Tuning a minibinder against dephospho-CoA kinase

The target is dephospho-CoA kinase from Actinomycetaceae, the enzyme that finishes making coenzyme A.

Target sequence: MNTLIRSGSSSATLLRAIPAAHPLGPSHVLALSGGIGAGKSTLAHALRGLGAHIVDADVLAREVLSPEHPVYEAVLASFGRDLAGADGVLDRQLLAQRAFSSPEGTALLNSLTHPAIAALAHERLAQAGDGKLAVYDVPLLTKREDAAAFDGVIMVRAPMDVRLERLEKRGVSREEAAVRISRQISDEQRRELASIWVDNSGSEEDLTDLTRSFVARWLSRSGI

Starting binder, 64 residues: MDDILILLLLLFDLLFNGNSKKDEVIITYKHGGKTYIFEFKKTKDEDEAYEQVEEAYNFLEKLQ

This is the structural model for those sequences.
């Protein structure tokens, strides 16, 4: 099996076998993650263009904090009922400030919301059309047990110099960018979780073409 | 780091989808008797929002 695909300066490596497509429901249920400046949003857009069903973790977090969700009342009880505006819409900036104020507040908010987010993610991923990819788009995936819930993990990375250039173009000094990057989880740690390791050193077009190729080769319902 | 996952998602939502009148989000964080101030800028660029969120994550990781 060819485990390496190239498109321009970008590449995808199959580090771990992907199971055969499920015969019913989504063909695969995958996680998508990556570091800052890696281009995860471009890859997600390419997957959507191929018909993938993408579930954004941040969207789910917003939904469980809506007035219709049971977590809403627990949050008000724990962090203050003045978080609810006149229309019942939760003041998320004030919530962040109160929960972020200490490690204890942060842990409490997480404990109130995490089970609900996980349940909603499971439901939404199952809603992918028959034979379609279901992809959970999560900003940080660092634990093996979380990765094990998926058929595979697509991990997007970019070389240090590419990430520095992207940050510099956005107004972050090169010195500050280097400090930020030096303190991140290493590529070695990310590779331990990855099934498909995507090196985004090229253009957006390169990444889009690369995504089409690795989906066709590694994630299709092939008669191989 | 499970304890900060929701914080990262909430910050991303504020920066990418926030409707407040101000272009900035200022968050204070207390740990070990010290107070830290984070200043974020709202953006319509998803990668820029994630970049700011990961910066906060990396800083909090060092404090643990």
């Amino acid at each position: 099996m060819n485990t390496l695909i190239r498109s321009g300066s970008s590449s995808a490596t199959l580090l771990r076998a992907i199971p055969a497509a499920h015969p019913l429901g989504p063909s695969h249920v995958l996680a998508l993650s990556g570091g800052i400046g890696a281009g995860k949003s471009t890859l997600a857009h390419a997957l959507r263009g191929l018909g993938a069903h993408i579930v954004d973790a941040d969207v789910l977090a917003r939904e469980v904090l809506s007035p219709e969700h049971p977590v809403y009342e627990a949050v008000l009880a724990s962090f203050g009922r003045d978080l609810a505006g006149a229309d019942g819409v939760l003041d998320r900036q004030l919530l962040a400030q109160r929960a972020f104020s200490s490690p204890e507040g942060t842990a409490l908010l997480n404990s109130l919301t995490h089970p609900a987010i996980a349940a909603l993610a499971h439901e939404r991923l199952a809603q992918a059309g028959d034979g379609k990819l279901a992809v959970y788009d999560v900003p940080l995936l660092t634990k093996r047990e979380d990765a094990a819930a998926f058929d595979g993990v697509i991990m997007v990375r970019a070389p240090m110099d590419v990430r520095l250039e992207r940050l510099e173009k956005r107004g972050v000094s090169r010195e500050e960018a280097a400090v930020r990057i030096s303190r991140q989880i290493s590529d070695e740690q990310r590779r331990e979780l990855a099934s498909i390791w995507v090196d985004n050193s090229g253009s957006e077009e390169d990444l889009t073409d690369l995504t089409r190729s690795f989906v066709a080769r590694w994630l299709s319902r092939s008669g191989i | 780091m499970d304890d900060i996952l929701i914080l990262l998602l909430l910050l991303f939502d504020l920066l990418f989808n926030g409707n407040s009148k101000k272009d900035e989000v200022i968050i204070t964080y207390k740990h070990g008797g010290k107070t830290y101030i984070f200043e974020f800028k709202k953006t319509k660029d998803e990668d820029e929002a994630y970049e700011q969120v990961e910066e906060a994550y990396n800083f909090l990781e060092k404090l643990q």

The target's site is mostly helical. It combines nonpolar residues such as A61, A96 and F100 with charged ones such as D58, R92 and R170. Every structure and binding outcome here is computed rather than measured. Mutations are always in the binder, and each step modifies the running best, initially the starting design.

Step 1. We change V to I at position 25 and E to R at position 51. V25, on the first strand, touches the target's Q93. E51, on the second helix, meets the target's I36 and L167 and forms a salt bridge with R170. How does this variant fare? Prediction: about equally, so neither mutation stays. I25 hardly reaches Q93, and R51 sits near the target's like-charged R180 and R183. That looks unfavorable, yet the pair shows no net cost.

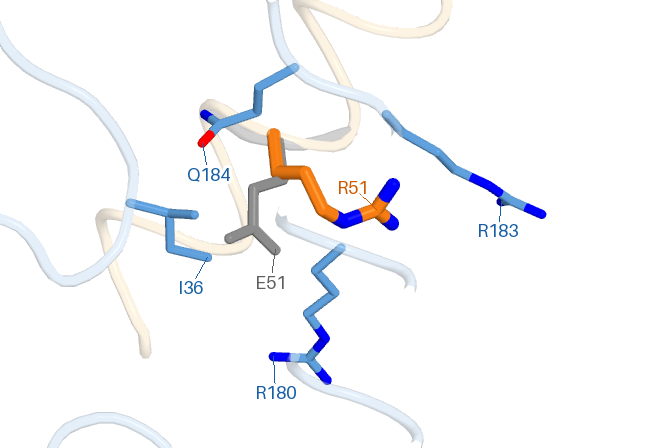
E to R at position 51 near the target's I36, R180 and R183, with the old binder overlaid on the new pose (old side chain gray, new orange, target residues blue). In every panel, a dashed line is a polar contact in that particular model; the discussion ignores those that don't recur across predictions.

Step 2. On the first helix, I6 touches the target's N110, T113 and I117, while L7 touches F100 and T106. What comes of I to F at position 6 with L to I at position 7? Prediction: a large improvement, and a new running best. F6 keeps the old contacts and adds the target's A61, V64, L65 and L109, while I7 adds A96. Fuller nonpolar packing probably helps, though this step cannot divide the credit.

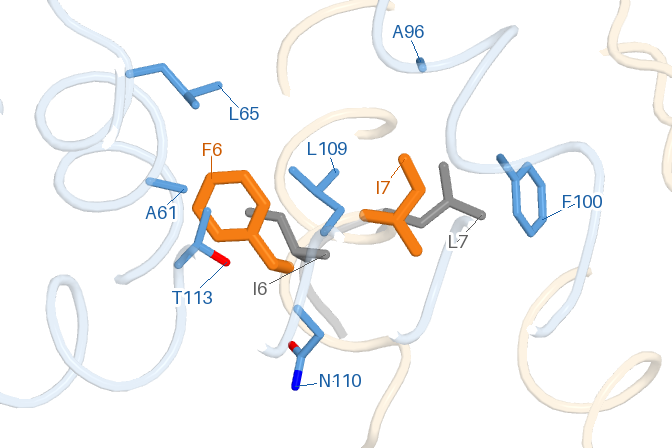
I to F at position 6 and L to I at position 7, with the target's A61, L65, A96 and F100.

Step 3. Y50, on the second helix, rests against the target's P139. Would you keep or drop Y to F at position 50? Prediction: either way, binding barely shifts, so Y50 stays. F50 touches the target's K40 and P139, suggesting the hydroxyl is dispensable.

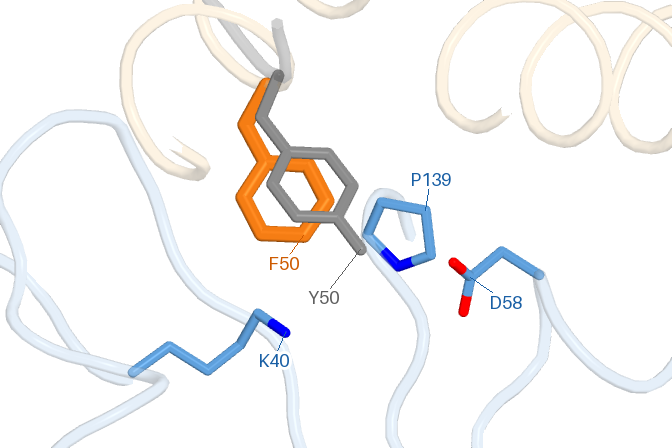
Y to F at position 50, near the target's K40 and P139.

Step 4. Next come F to H at position 6 and E to F at position 54. F6 spans the target's patch around L65 and L109. E54, on the second helix, touches the target's L140 and Q184, hydrogen-bonds to I185's backbone and pairs with R190. What should we expect? Prediction: probably diminished binding, so both are dropped. H6 gains a hydrogen bond to the target's H114 but loses most of the patch, and F54 forfeits the hydrogen bond and salt bridge. Either loss could be responsible.

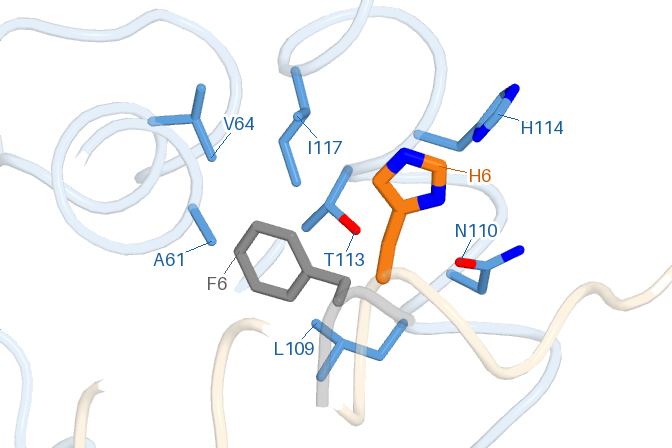
F to H at position 6, with the target's L109, H114 and I117.

Step 5. I7 lies against the target's A96, F100 and T106. Does I to E at position 7 help or harm? Prediction: it harms, and I7 stays. E7 loses A96 while reaching the target's A99 and L109. These largely nonpolar surroundings probably suit a carboxylate poorly.

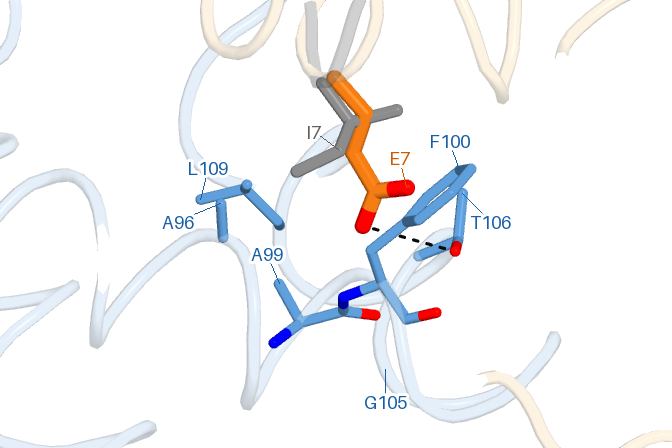
I to E at position 7, among the target's A99, F100 and L109.

Step 6. Starting from the same I7 contacts, how does restoring the original residue, I to L at position 7, compare? Prediction: it fares worse, so I7 remains. L7 keeps all three target neighbors and adds A99, so lost side-chain contacts here are not the explanation. Isoleucine's branching may simply fit better, and it probably contributed in step 2.

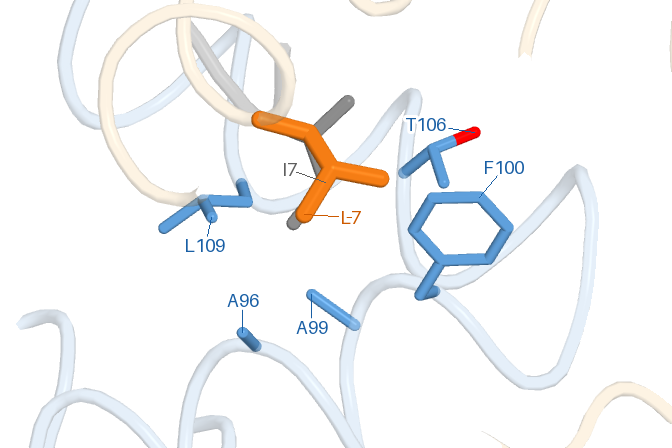
I to L at position 7, beside the target's A96, A99 and F100.

Step 7. L5, at the start of the first helix, only grazes the target's N110 and L140. What is the outcome of L to F at position 5? Prediction: an improvement, which becomes the running best. F5 packs against the target's V138, and its backbone hydrogen-bonds to N110. The larger ring plausibly fills space that leucine leaves open.

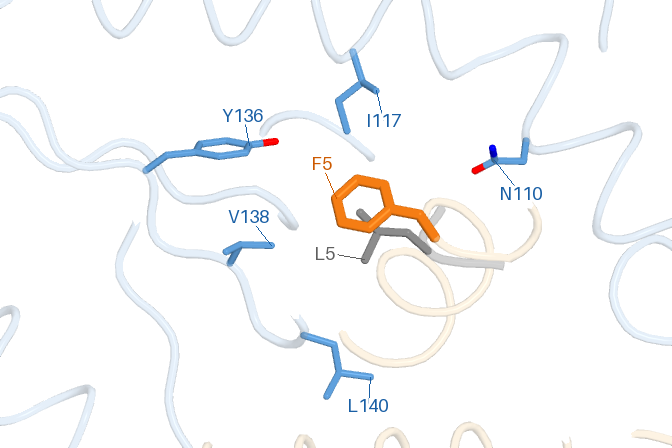
L to F at position 5, near the target's N110, V138 and L140.

Step 8. In the current model, Y50 touches the target's P139 and K40 and hydrogen-bonds to the latter. Would you keep Y to F at position 50 now? Prediction: binding hardly moves, and Y50 stays. F50 settles against the target's G34, G35, P139 and L140. The K40 bond apparently adds little, or the new packing offsets its loss.

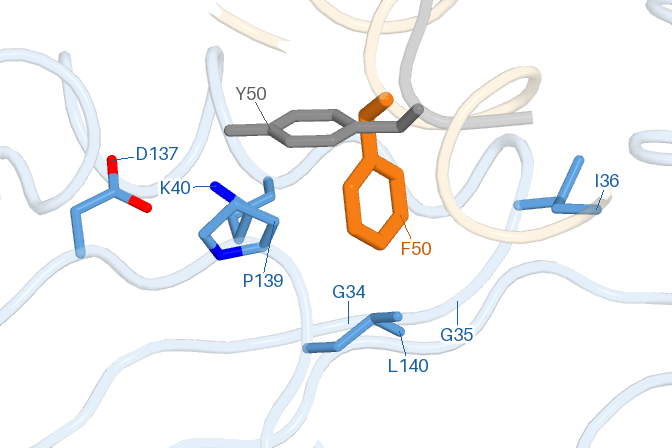
Y to F at position 50, with the target's G34, G35, K40 and P139.

Step 9. L14, further along the first helix, lies against the target's R92 and Q93. What is expected from L to A at position 14? Prediction: probably much weaker binding, so the mutation is dropped. A14 reaches only Q93. Leucine likely covers the nonpolar stem of R92, something a lone methyl group cannot do.

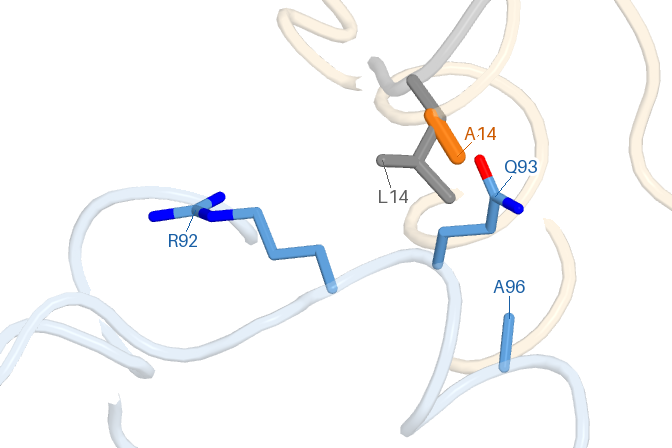
L to A at position 14, beside the target's R92 and Q93.

Step 10. I27, on the first strand, contacts the target's A96, Q97 and F100. Does I to L at position 27 help or harm? Prediction: it helps, giving a new running best. L27 has the same neighbors, so its contacts do not explain the gain. Subtle repacking may contribute, as the binder's I7 now reaches the target's L109.

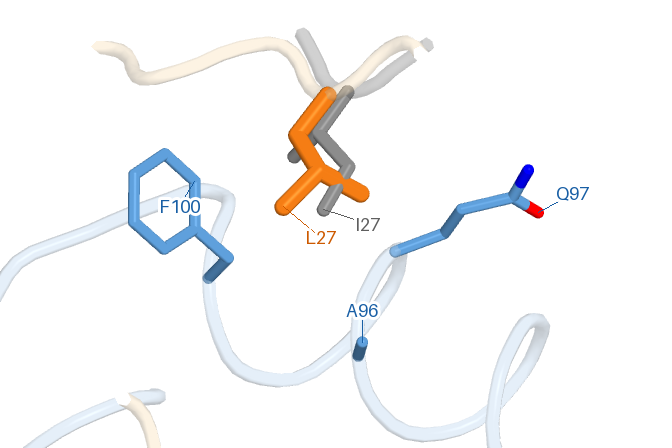
I to L at position 27, against the target's A96, Q97 and F100.

Step 11. We try T to N at position 28 and E to R at position 39, both on strands. T28 brushes the target's F100 and S101, and E39 has no lasting target contact. How does the pair fare? Prediction: about equally, and neither is kept. N28 and R39 are just as peripheral, which probably explains the indifference.

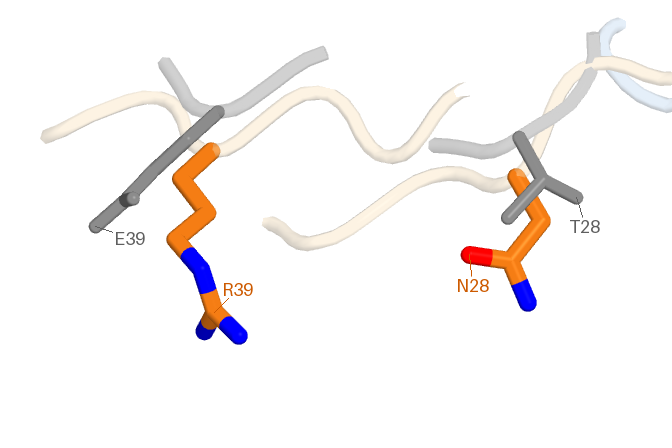
T to N at position 28 and E to R at position 39, with no target residue close enough to draw.

Step 12. K30, on the first strand, shares a backbone-to-backbone hydrogen bond with the target's S101. What comes of K to N at position 30? Prediction: no meaningful shift, so K30 stays. N30 preserves that bond and adds another to S101's backbone, perhaps gaining little over bonding to water.

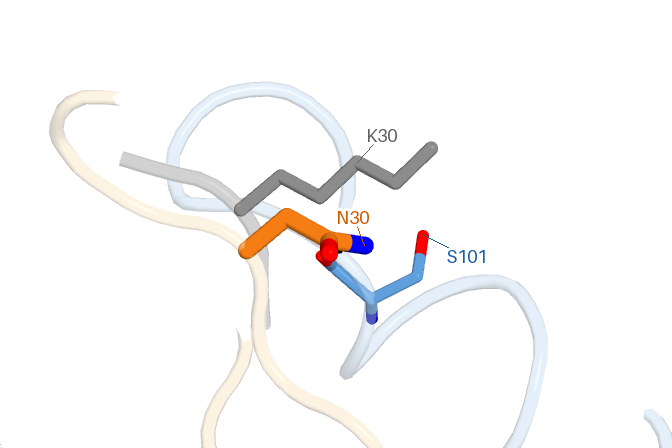
K to N at position 30, beside the target's S101.

Step 13. N17, on the first helix, hydrogen-bonds to the target's D58. Keep or drop N to R at position 17? Prediction: binding is similar either way, and N17 stays. R17 forms salt bridges with the target's D56 and D58 and touches V59. The cost of desolvating those charges may cancel their attraction.

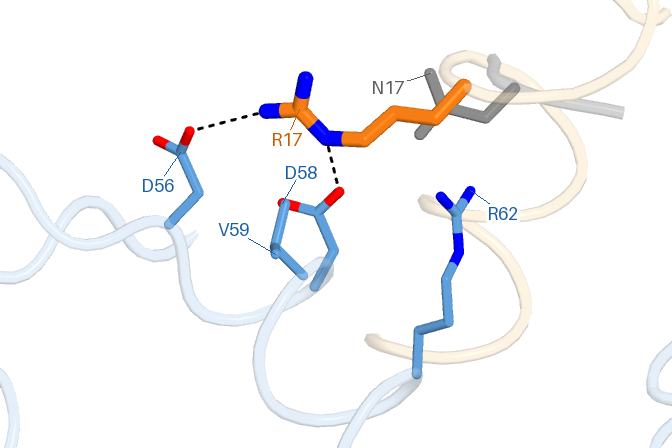
N to R at position 17, near the target's D56, D58 and V59.

Step 14. H31, on the first strand, leans on the target's P103. What should H to F at position 31 do? Prediction: probably leave binding unchanged, so H31 remains. F31 makes the same contact, suggesting either ring serves against this proline.

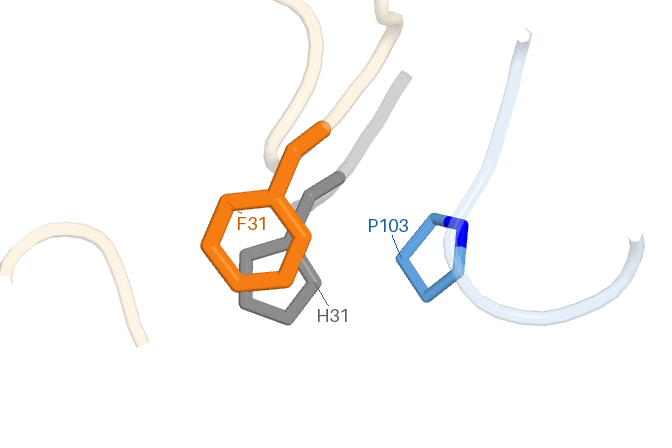
H to F at position 31, next to the target's P103.

Step 15. D3, in the opening loop, touches the target's A107. Does D to E at position 3 help or harm? Prediction: neither, really, and D3 stays. E3 keeps both the charge and the contact, so the extra length seems to add nothing.

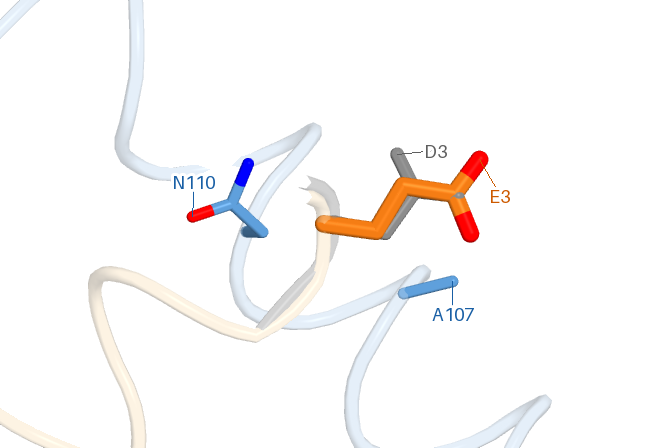
D to E at position 3, near the target's A107 and N110.

Step 16. Y50 still hydrogen-bonds to the target's K40 and touches P139. How does Y to S at position 50 compare? Prediction: about equally, so Y50 is retained. S50 loses K40 and scarcely reaches P139. Even the ring appears to contribute little.

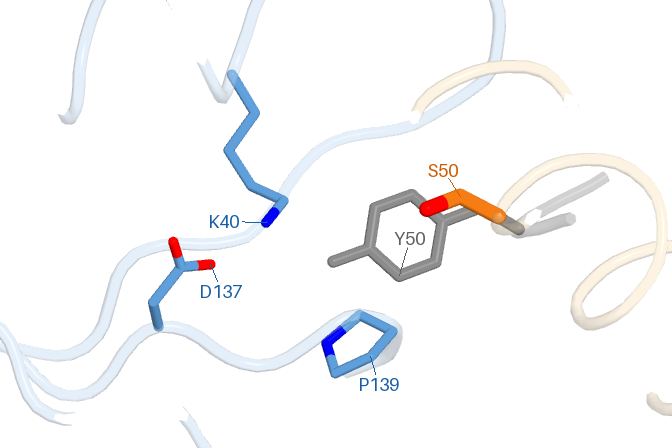
Y to S at position 50, with the target's K40 and P139.

Step 17. K30 holds the target's S101 through its backbone. What is the outcome of K to V at position 30? Prediction: no meaningful shift, and K30 stays. V30 retains the bond, which likely explains why lysine, asparagine and valine all serve.

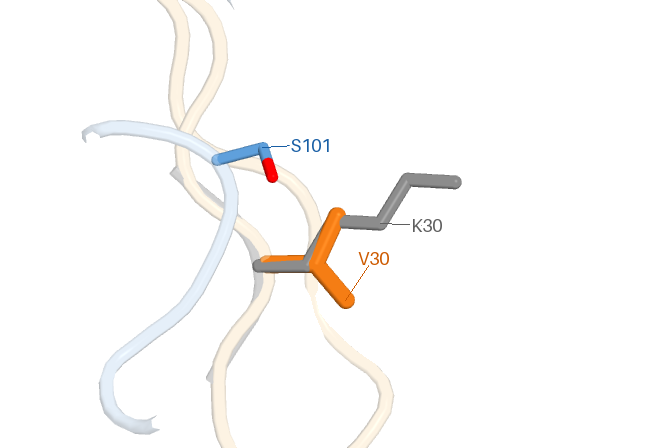
K to V at position 30, beside the target's S101.

The best design overall comes from step 10 and carries F5, F6, I7 and L27. It is predicted to bind far better than the start, with a confidently modelled interface.

Final sequence: MDDIFFILLLLFDLLFNGNSKKDEVILTYKHGGKTYIFEFKKTKDEDEAYEQVEEAYNFLEKLQ

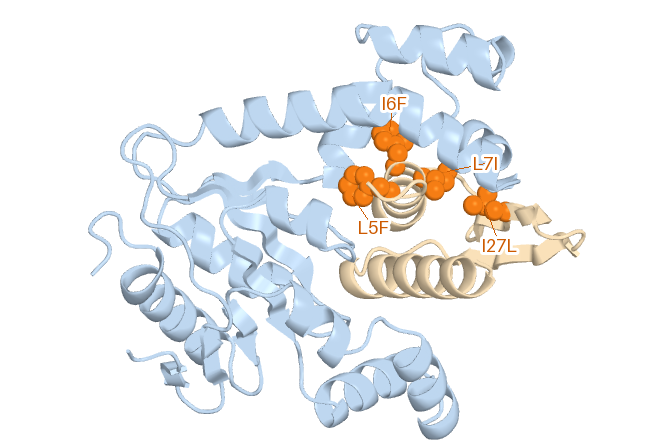
The final complex, with the target pale blue, the binder pale orange and side chains that differ from the start as orange spheres.

The predictions favor close nonpolar packing along the binder's first helix. That means phenylalanine at position 5 against the target's V138, isoleucine at 7 against A96 and F100, and leucine at 14 over R92. Phenylalanine at 6, near the target's L65 and L109, also looks valuable, though it is never changed alone. Shape matters too, since isoleucine is preferred to leucine at 7 and the reverse holds at 27.

The models argue against shrinking position 14, putting an acid at 7, or combining histidine at 6 with phenylalanine at 54. Binder positions 3, 17, 30, 31 and 50 tolerate the substitutions tried, and added polar contacts at 17 and 30 bring no predicted gain.